Interviewer: The target is translation initiation factor eIF1, which helps the ribosome select start codons. Its sequence is: MSTSIENLKSFDPFADTGDDDTQSTNYIHIRCQQRNGRKTITTVQGVPAEYDLKRILKTLKKDFGCNGHINKDEELGDILQLQGDQRGKVMEFLTSALQIDKKTIQVHGF

The starting design is a 74-residue minibinder: SFFEILAVLERYVREGDLSPRMLRKARKMVRDAEIMMDVFRGSPEQRRRKQRKRRVRIRAVILLIMDELRRRHQ

The predicted pose of the binder on its target:
């Protein structure tokens, strides 16, 4: 992560692996869970504390056209919950808009 | 500003000099930068680093667009 251009390698501005600071040791987990019947929800666990989850939720609800809320969990931290299967859209948002390293994101199937 | 650049690119698309796909890419990059700065609450130093990273990425997209325009005029 702290490797610099002094190694004289070709610089690729798109090859950045995420935040230039210390890389988080925790993964972001994107899960899709089926509720009663055919309804699904998407949960997002482990978003770094430097991000304002309330503002993220507001943006995602508007962009995805879905409902959502933040669940507080003493063990796992704040968990973002969205109505429907939003795994692909969440992955795109985290990597494109927030520039979070894809290697730190685990998308779980059902 | 990036908004001024986008206005110029919109004119090029209307005149047929630039593909709409490149304009969509440029708009997305600018919107992503706005979103990141809205939701990121790190230290002032961390915010400056994020802003520099976004600027570099947007500049790379602009350079790709300029290369496309140059090829159309060859």
């Amino acid at each position: 992560m702290s490797t610099s251009i002094e190694n004289l390698k070709s610089f690729d501005p798109f090859a950045d692996t995420g935040d230039d600071d210390t890389q988080s040791t925790n993964y972001i987990h994107i899960r899709c869970q089926q509720r009663n019947g055919r309804k699904t929800i998407t949960t997002v666990q482990g978003v770094p504390a430097e991000y304002d989850l309330k503002r993220i939720l507001k943006t995602l609800k508007k962009d995805f056209g879905c409902n959502g809320h933040i669940n507080k969990d003493e063990e796992l931290g704040d968990i973002l919950q969205l109505q429907g299967d939003q795994r692909g859209k969440v992955m795109e948002f985290l990597t494109s808009a927030l520039q979070i390293d894809k290697k730190t994101i685990q998308v779980h199937g059902f | 500003s990036f908004f001024e650049i986008l206005a110029v690119l919109e004119r090029y698309v209307r005149e047929g000099d630039l593909s709409p796909r490149m304009l969509r890419k440029a708009r997305k990059m600018v919107r992503d930068a706005e979103i990141m700065m809205d939701v990121f609450r790190g230290s002032p130093e961390q915010r400056r680093r994020k802003q520099r990273k976004r600027r570099v990425r947007i500049r790379a997209v602009i350079l790709l667009i300029m290369d496309e325009l140059r090829r159309r005029h060859q």

Where does it sit?

Designer: Against two target helices, which carry Arg55, Ile56, Phe93, Ser96 and Ala97, and the loop from Glu50 to Asp52. All structures and binding effects here are computed predictions, not laboratory measurements.

Interviewer: The starting design is the current lead. Its Asp32, in helix 2, hydrogen-bonds to target Ser96 and rests against Ala97. Should an Asp32Ser candidate bind better or worse?

Designer: Worse, by prediction. Serine hardly reaches either residue, probably because it is shorter, and binder Lys28 also loses its hydrogen bond to target Ser96.

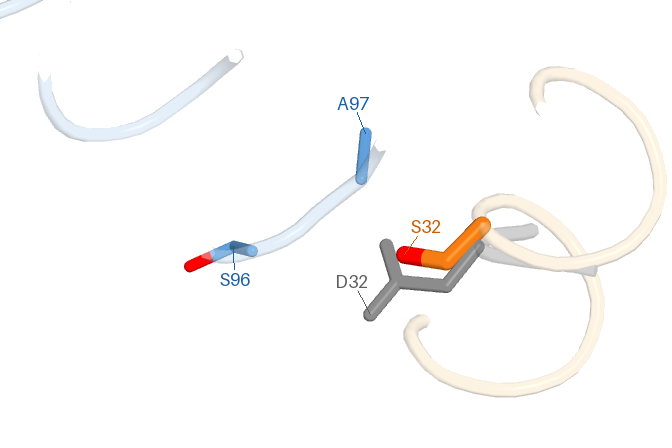
Asp32Ser beside target Ser96 and Ala97, with the old side chain gray, the new one orange and target residues blue. Each close-up shows one of several predicted models, with close polar atoms joined by dashes; the discussion ignores those that don't recur across predictions.

Interviewer: How is binding affected by Asp32Ser with Lys50Met? Binder Lys50, in helix 3, only grazes target Tyr51.

Designer: Negatively, in the model. The binder shifts, Ser32 hydrogen-bonds to the backbone of target Ser96 and Ala97, and Met50 finds no lasting partner. Binder Lys28 and Arg54 lose their bonds to Ser96, which may contribute.

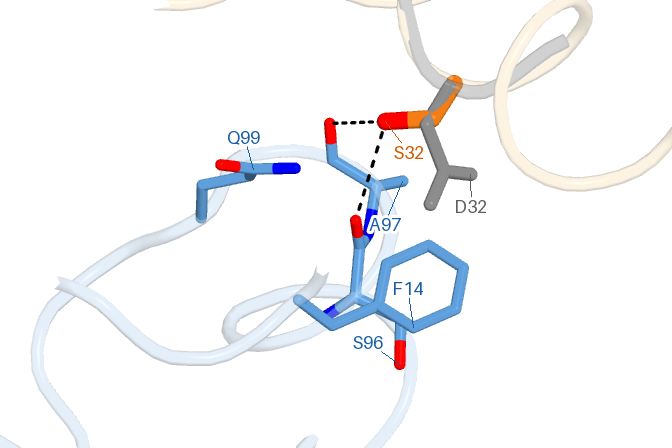
Asp32Ser with target Phe14, Ser96, Ala97 and Gln99.

Interviewer: Phe40, in a binder loop, lies against target Glu50 and Tyr51. What does Phe40Arg do to the bound state?

Designer: It is predicted to be greatly destabilised, with no reliable placement of the binder. Arginine presumably cannot replace the ring's flat packing surface.

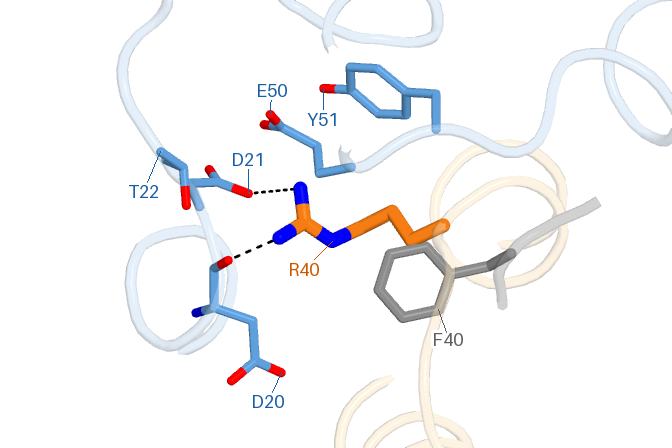
Phe40Arg with target Asp20, Asp21, Glu50 and Tyr51.

Interviewer: In helix 2, Arg31 forms a salt bridge with target Asp63, while Val39 touches target Arg55 and Ile56 and bonds backbone to backbone with Asp52. Is Arg31His with Val39Tyr an improvement or a liability?

Designer: A large predicted liability, leaving no dependable pose. A lost salt bridge or tyrosine's bulk could be responsible.

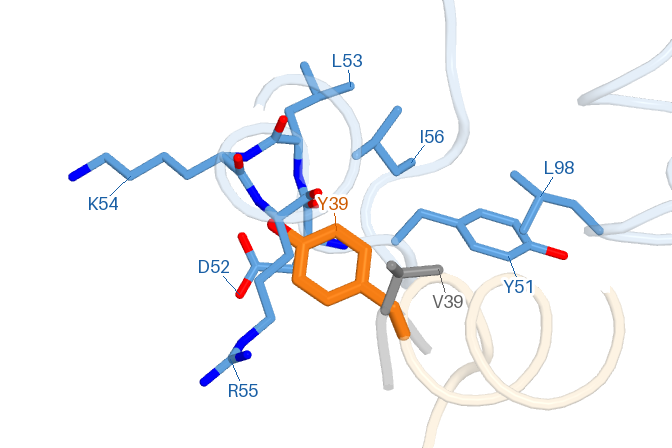
Val39Tyr with target Tyr51, Asp52, Arg55 and Ile56.

Interviewer: Gln46, in helix 3, brushes target Asp21 and Glu50. Briefly, Gln46His and binding?

Designer: Impairs it, in the prediction. Histidine hydrogen-bonds to the Asp21 backbone, but binder Ala60 leaves target Phe14, perhaps a poor trade.

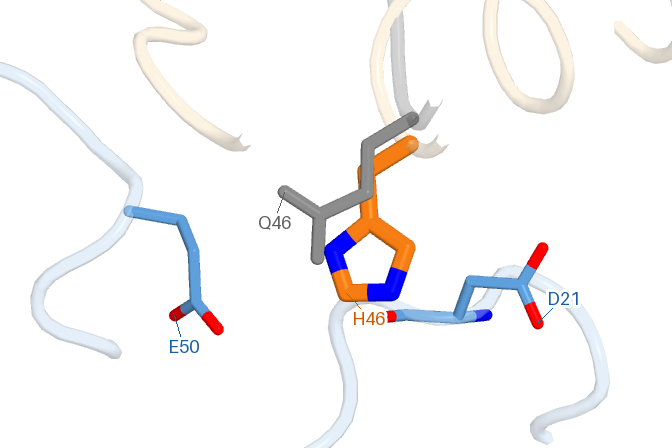
Gln46His with target Asp21 and Glu50.

Interviewer: Asp38, in helix 2, forms a salt bridge with target Arg55. Should Asp38Leu bind differently from the current lead?

Designer: No, it is expected to bind about the same, so Asp38 stays. Leucine lies against Arg55 and hydrogen-bonds to it through its own backbone, which may offset the lost charge pair.

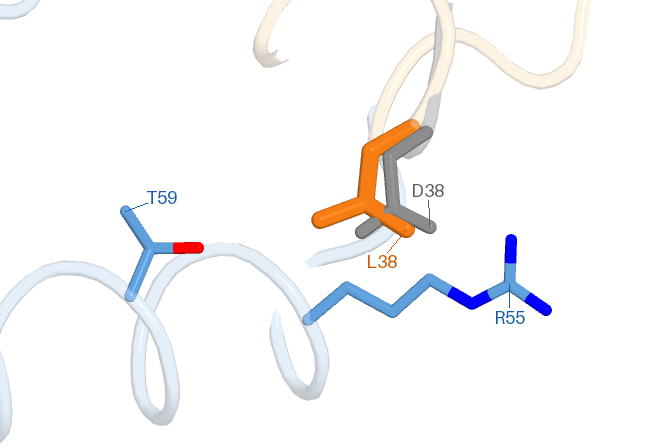
Asp38Leu with target Arg55 and Thr59.

Interviewer: How is binding affected by Val39Ser, at the valine touching target Arg55 and Ile56?

Designer: Very negatively, the model suggests, and no convincing complex forms. A small polar side chain probably cannot supply valine's nonpolar packing.

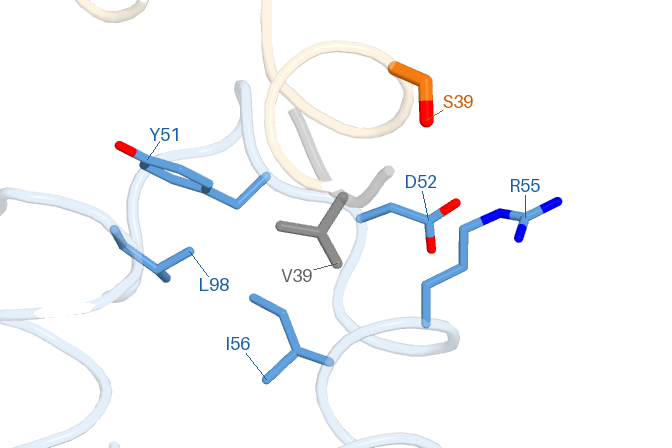
Val39Ser with target Asp52, Arg55 and Ile56.

Interviewer: Met37, in helix 2, has no steady target partner. How would you characterise the bound state with Met37Glu?

Designer: Stabilised, by prediction, and this candidate becomes the current lead. Glu37 has no partner either, but the binder shifts: its Asp32, Ile35 and Met36 gain packing against target Ser96, Ala97 and Gln99 respectively, while its Arg54 and Arg57 lose contacts. The benefit seems indirect.

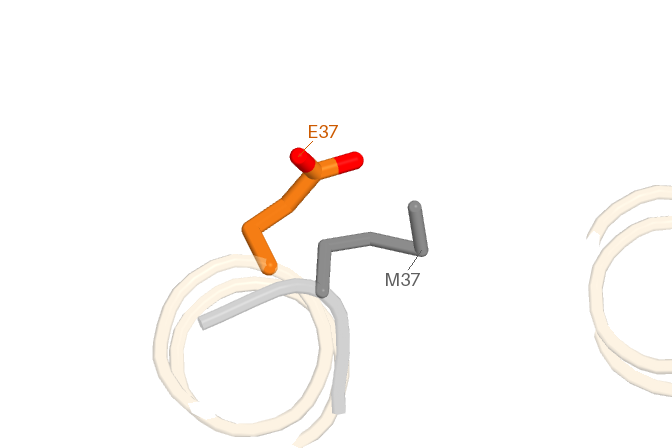
Met37Glu, with no target residue near enough to draw.

Interviewer: Val39Met alters the valine beside target Arg55 and Ile56, and Arg59Ser a helix 3 residue without lasting contacts. Together, improvement or liability?

Designer: A large modelled liability. Methionine keeps valine's contacts and adds target Thr59, Phe93 and Leu98, but the pose moves and contacts elsewhere go. Its length may push the binder out of position, though the two changes aren't separated.

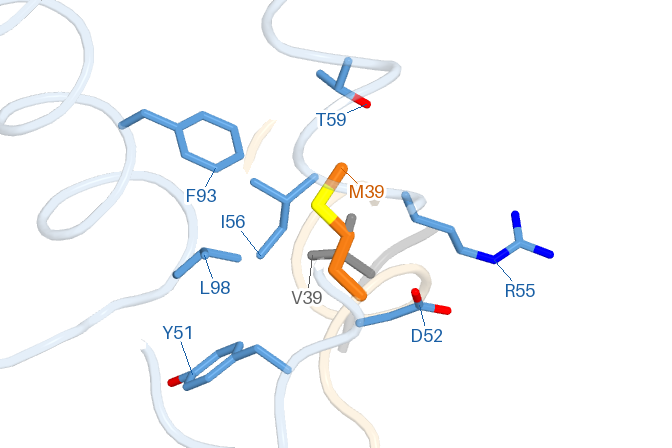
Val39Met with target Ile56, Thr59, Phe93 and Leu98.

Interviewer: In the current lead, Asp32 bonds to target Ser96 and presses on both it and Ala97. Briefly, Asp32Ser here?

Designer: It sharply impairs predicted binding. Serine keeps only the Ala97 contact, and binder Lys28 again loses its bond to Ser96, suggesting that aspartate supports a small network.

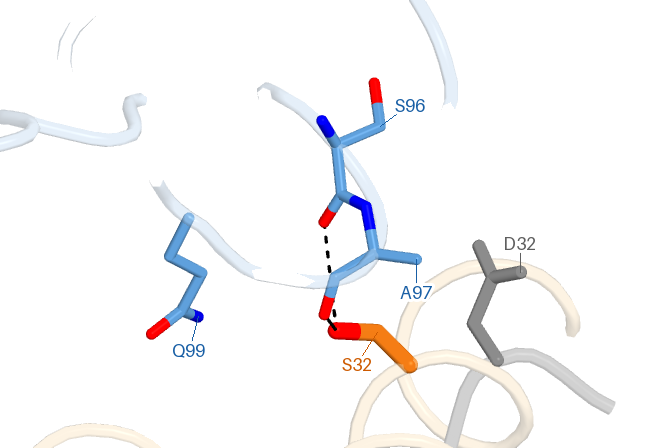
Asp32Ser with target Ser96, Ala97 and Gln99.

Interviewer: Should Asp32Tyr, replacing that same aspartate, bind better or worse than the current lead?

Designer: About the same, as modelled, so it isn't kept. In a shifted pose, tyrosine still lies against target Ser96 and Ala97 and hydrogen-bonds to Glu92, possibly making up for the lost bonds to Ser96.

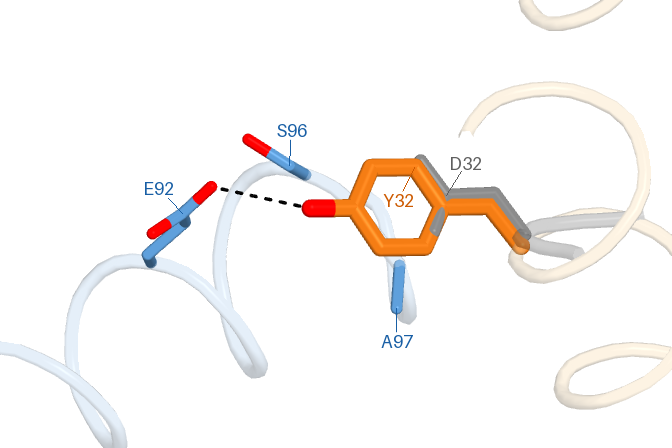
Asp32Tyr with target Glu92, Ser96 and Ala97.

Interviewer: Back at the valine against target Arg55 and Ile56, how does Val39Leu affect binding?

Designer: Very negatively, in the prediction, with no trustworthy pose. Leucine is also nonpolar, but it is longer and branches farther out, so shape appears to matter.

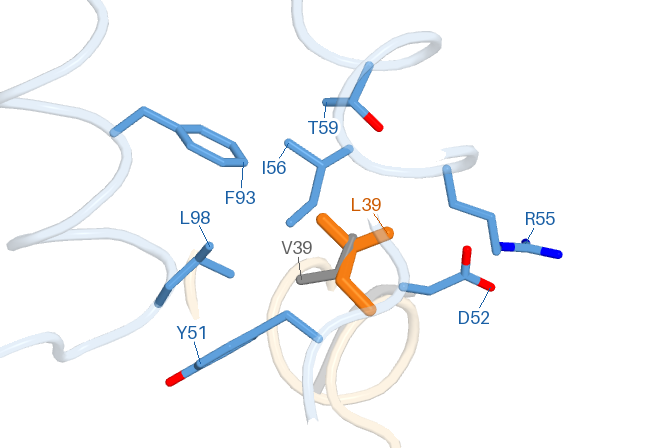
Val39Leu with target Arg55, Ile56, Phe93 and Leu98.

Interviewer: In the binder's loop, Arg41 bonds backbone to backbone with target Glu50 and forms a salt bridge with Asp52, while Gly42 skims Glu50. What do Arg41Asn and Gly42Asn together do to the bound state?

Designer: They are expected to destabilise it. Asn41 keeps the backbone bond and adds contacts with target Ala49 and Tyr51, while Asn42 has no steady partner. The pose shifts, the salt bridge goes and binder Lys50 loses hydrogen bonds. Those losses could matter, as could glycine's lost flexibility.

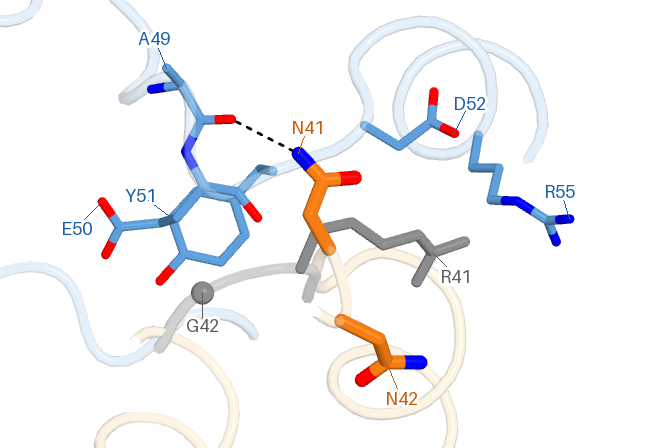
Arg41Asn and Gly42Asn with target Ala49, Glu50, Tyr51 and Asp52.

Interviewer: Arg49, in helix 3, scarcely meets target Asp19. Does Arg49His improve binding, or is it a liability?

Designer: Neither; it is predicted to be neutral and isn't kept. Histidine hydrogen-bonds to Asp19, which apparently adds little.

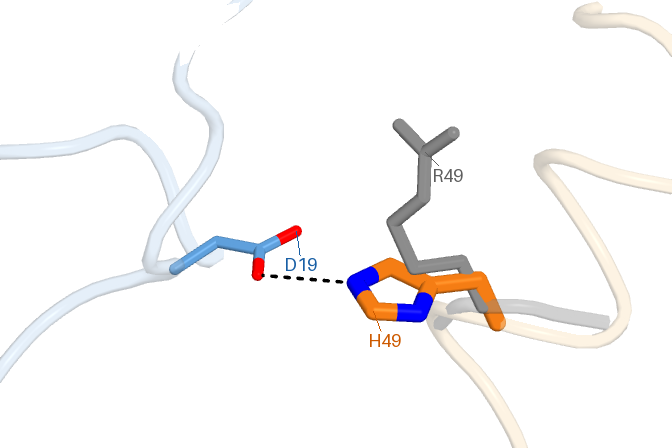
Arg49His with target Asp19.

Interviewer: Met29, in helix 2, makes no lasting target contact. Briefly, Met29Gln and binding?

Designer: Improves it, in the model, making this the current lead. Gln29 doesn't engage the target either. Binder Arg54 regains a hydrogen bond to the backbone of target Ser96, possibly an indirect benefit.

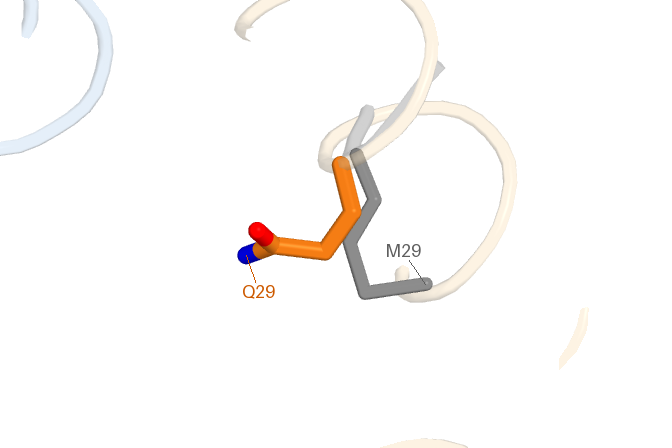
Met29Gln, with no target residue within drawing range.

Interviewer: Binder Arg59 still has no steady target partner. Should Arg59Ala bind differently from the current lead?

Designer: No, computed binding is about the same, and Arg59 stays. Alanine has no partner either, and this tolerance hints that Val39Met was the trouble in the earlier pair.

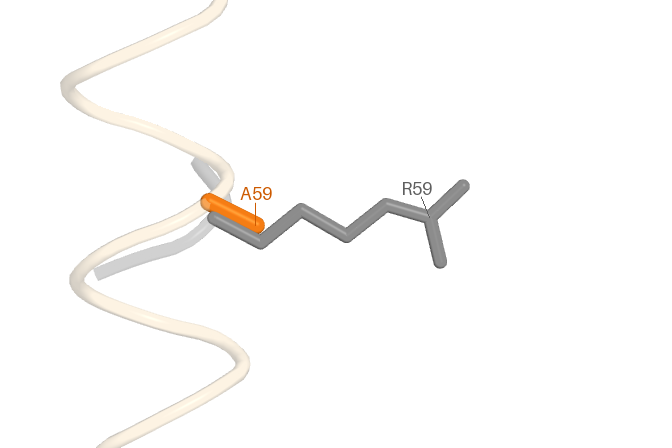
Arg59Ala, with no target residue close enough to show.

Interviewer: The binder's Gly16, in a loop, and its own Arg55, in helix 3, both lack stable target contacts. How is binding affected by Gly16Ala with Arg55Met?

Designer: Positively, by prediction, so both are kept. Neither new residue engages the target, so contacts don't explain the gain, and neither change can be credited alone.

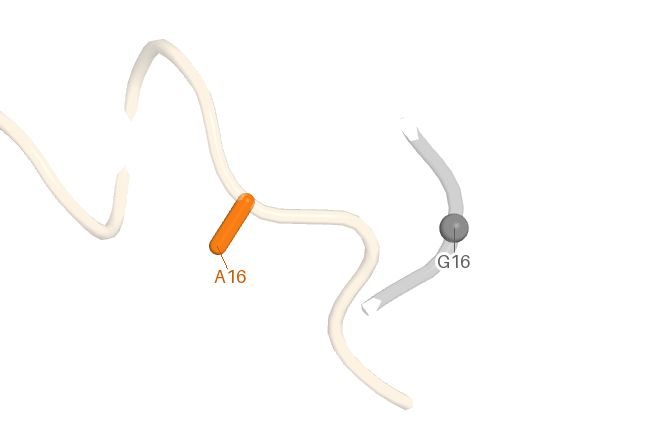
Gly16Ala, with no target residue near enough to draw.

Interviewer: Which candidate ranks best overall?

Designer: The one carrying Gly16Ala, Met29Gln, Met37Glu and Arg55Met. It has a confidently modelled interface and is predicted to bind far better than the starting design: SFFEILAVLERYVREADLSPRMLRKARKQVRDAEIMEDVFRGSPEQRRRKQRKRMVRIRAVILLIMDELRRRHQ

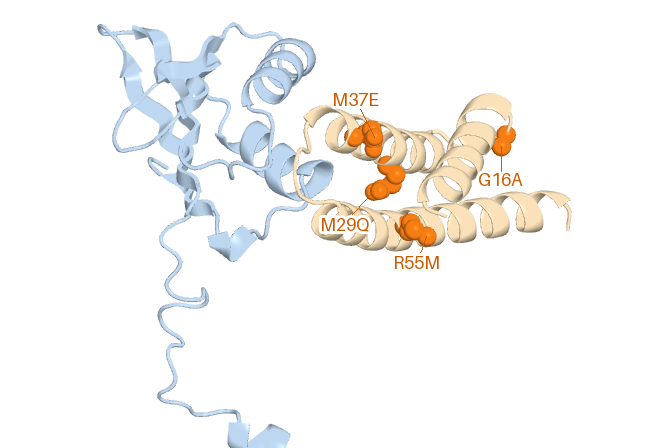
The whole final complex, with the target pale blue, the binder pale orange and the changed side chains as orange spheres.

Interviewer: What does this target want from a binder?

Designer: The predictions favor compact, nonpolar valine at binder position 39, against target Arg55 and Ile56, and phenylalanine at 40, against Glu50 and Tyr51. Beside them, they favor keeping Arg41, paired with target Asp52, together with Gly42. Position 32 suits aspartate or tyrosine, which reach hydrogen-bonding side chains on the target, and 38 accepts aspartate or leucine. Binder Lys28, Lys50 and Arg54 add polar contacts, and Ile35 and Met36 add packing, though none is varied alone.

The predictions argue against serine or longer side chains at 39, arginine at 40, serine at 32 and histidine at 46. They favor preserving this interface and varying positions outside it, where all the modelled gains arise.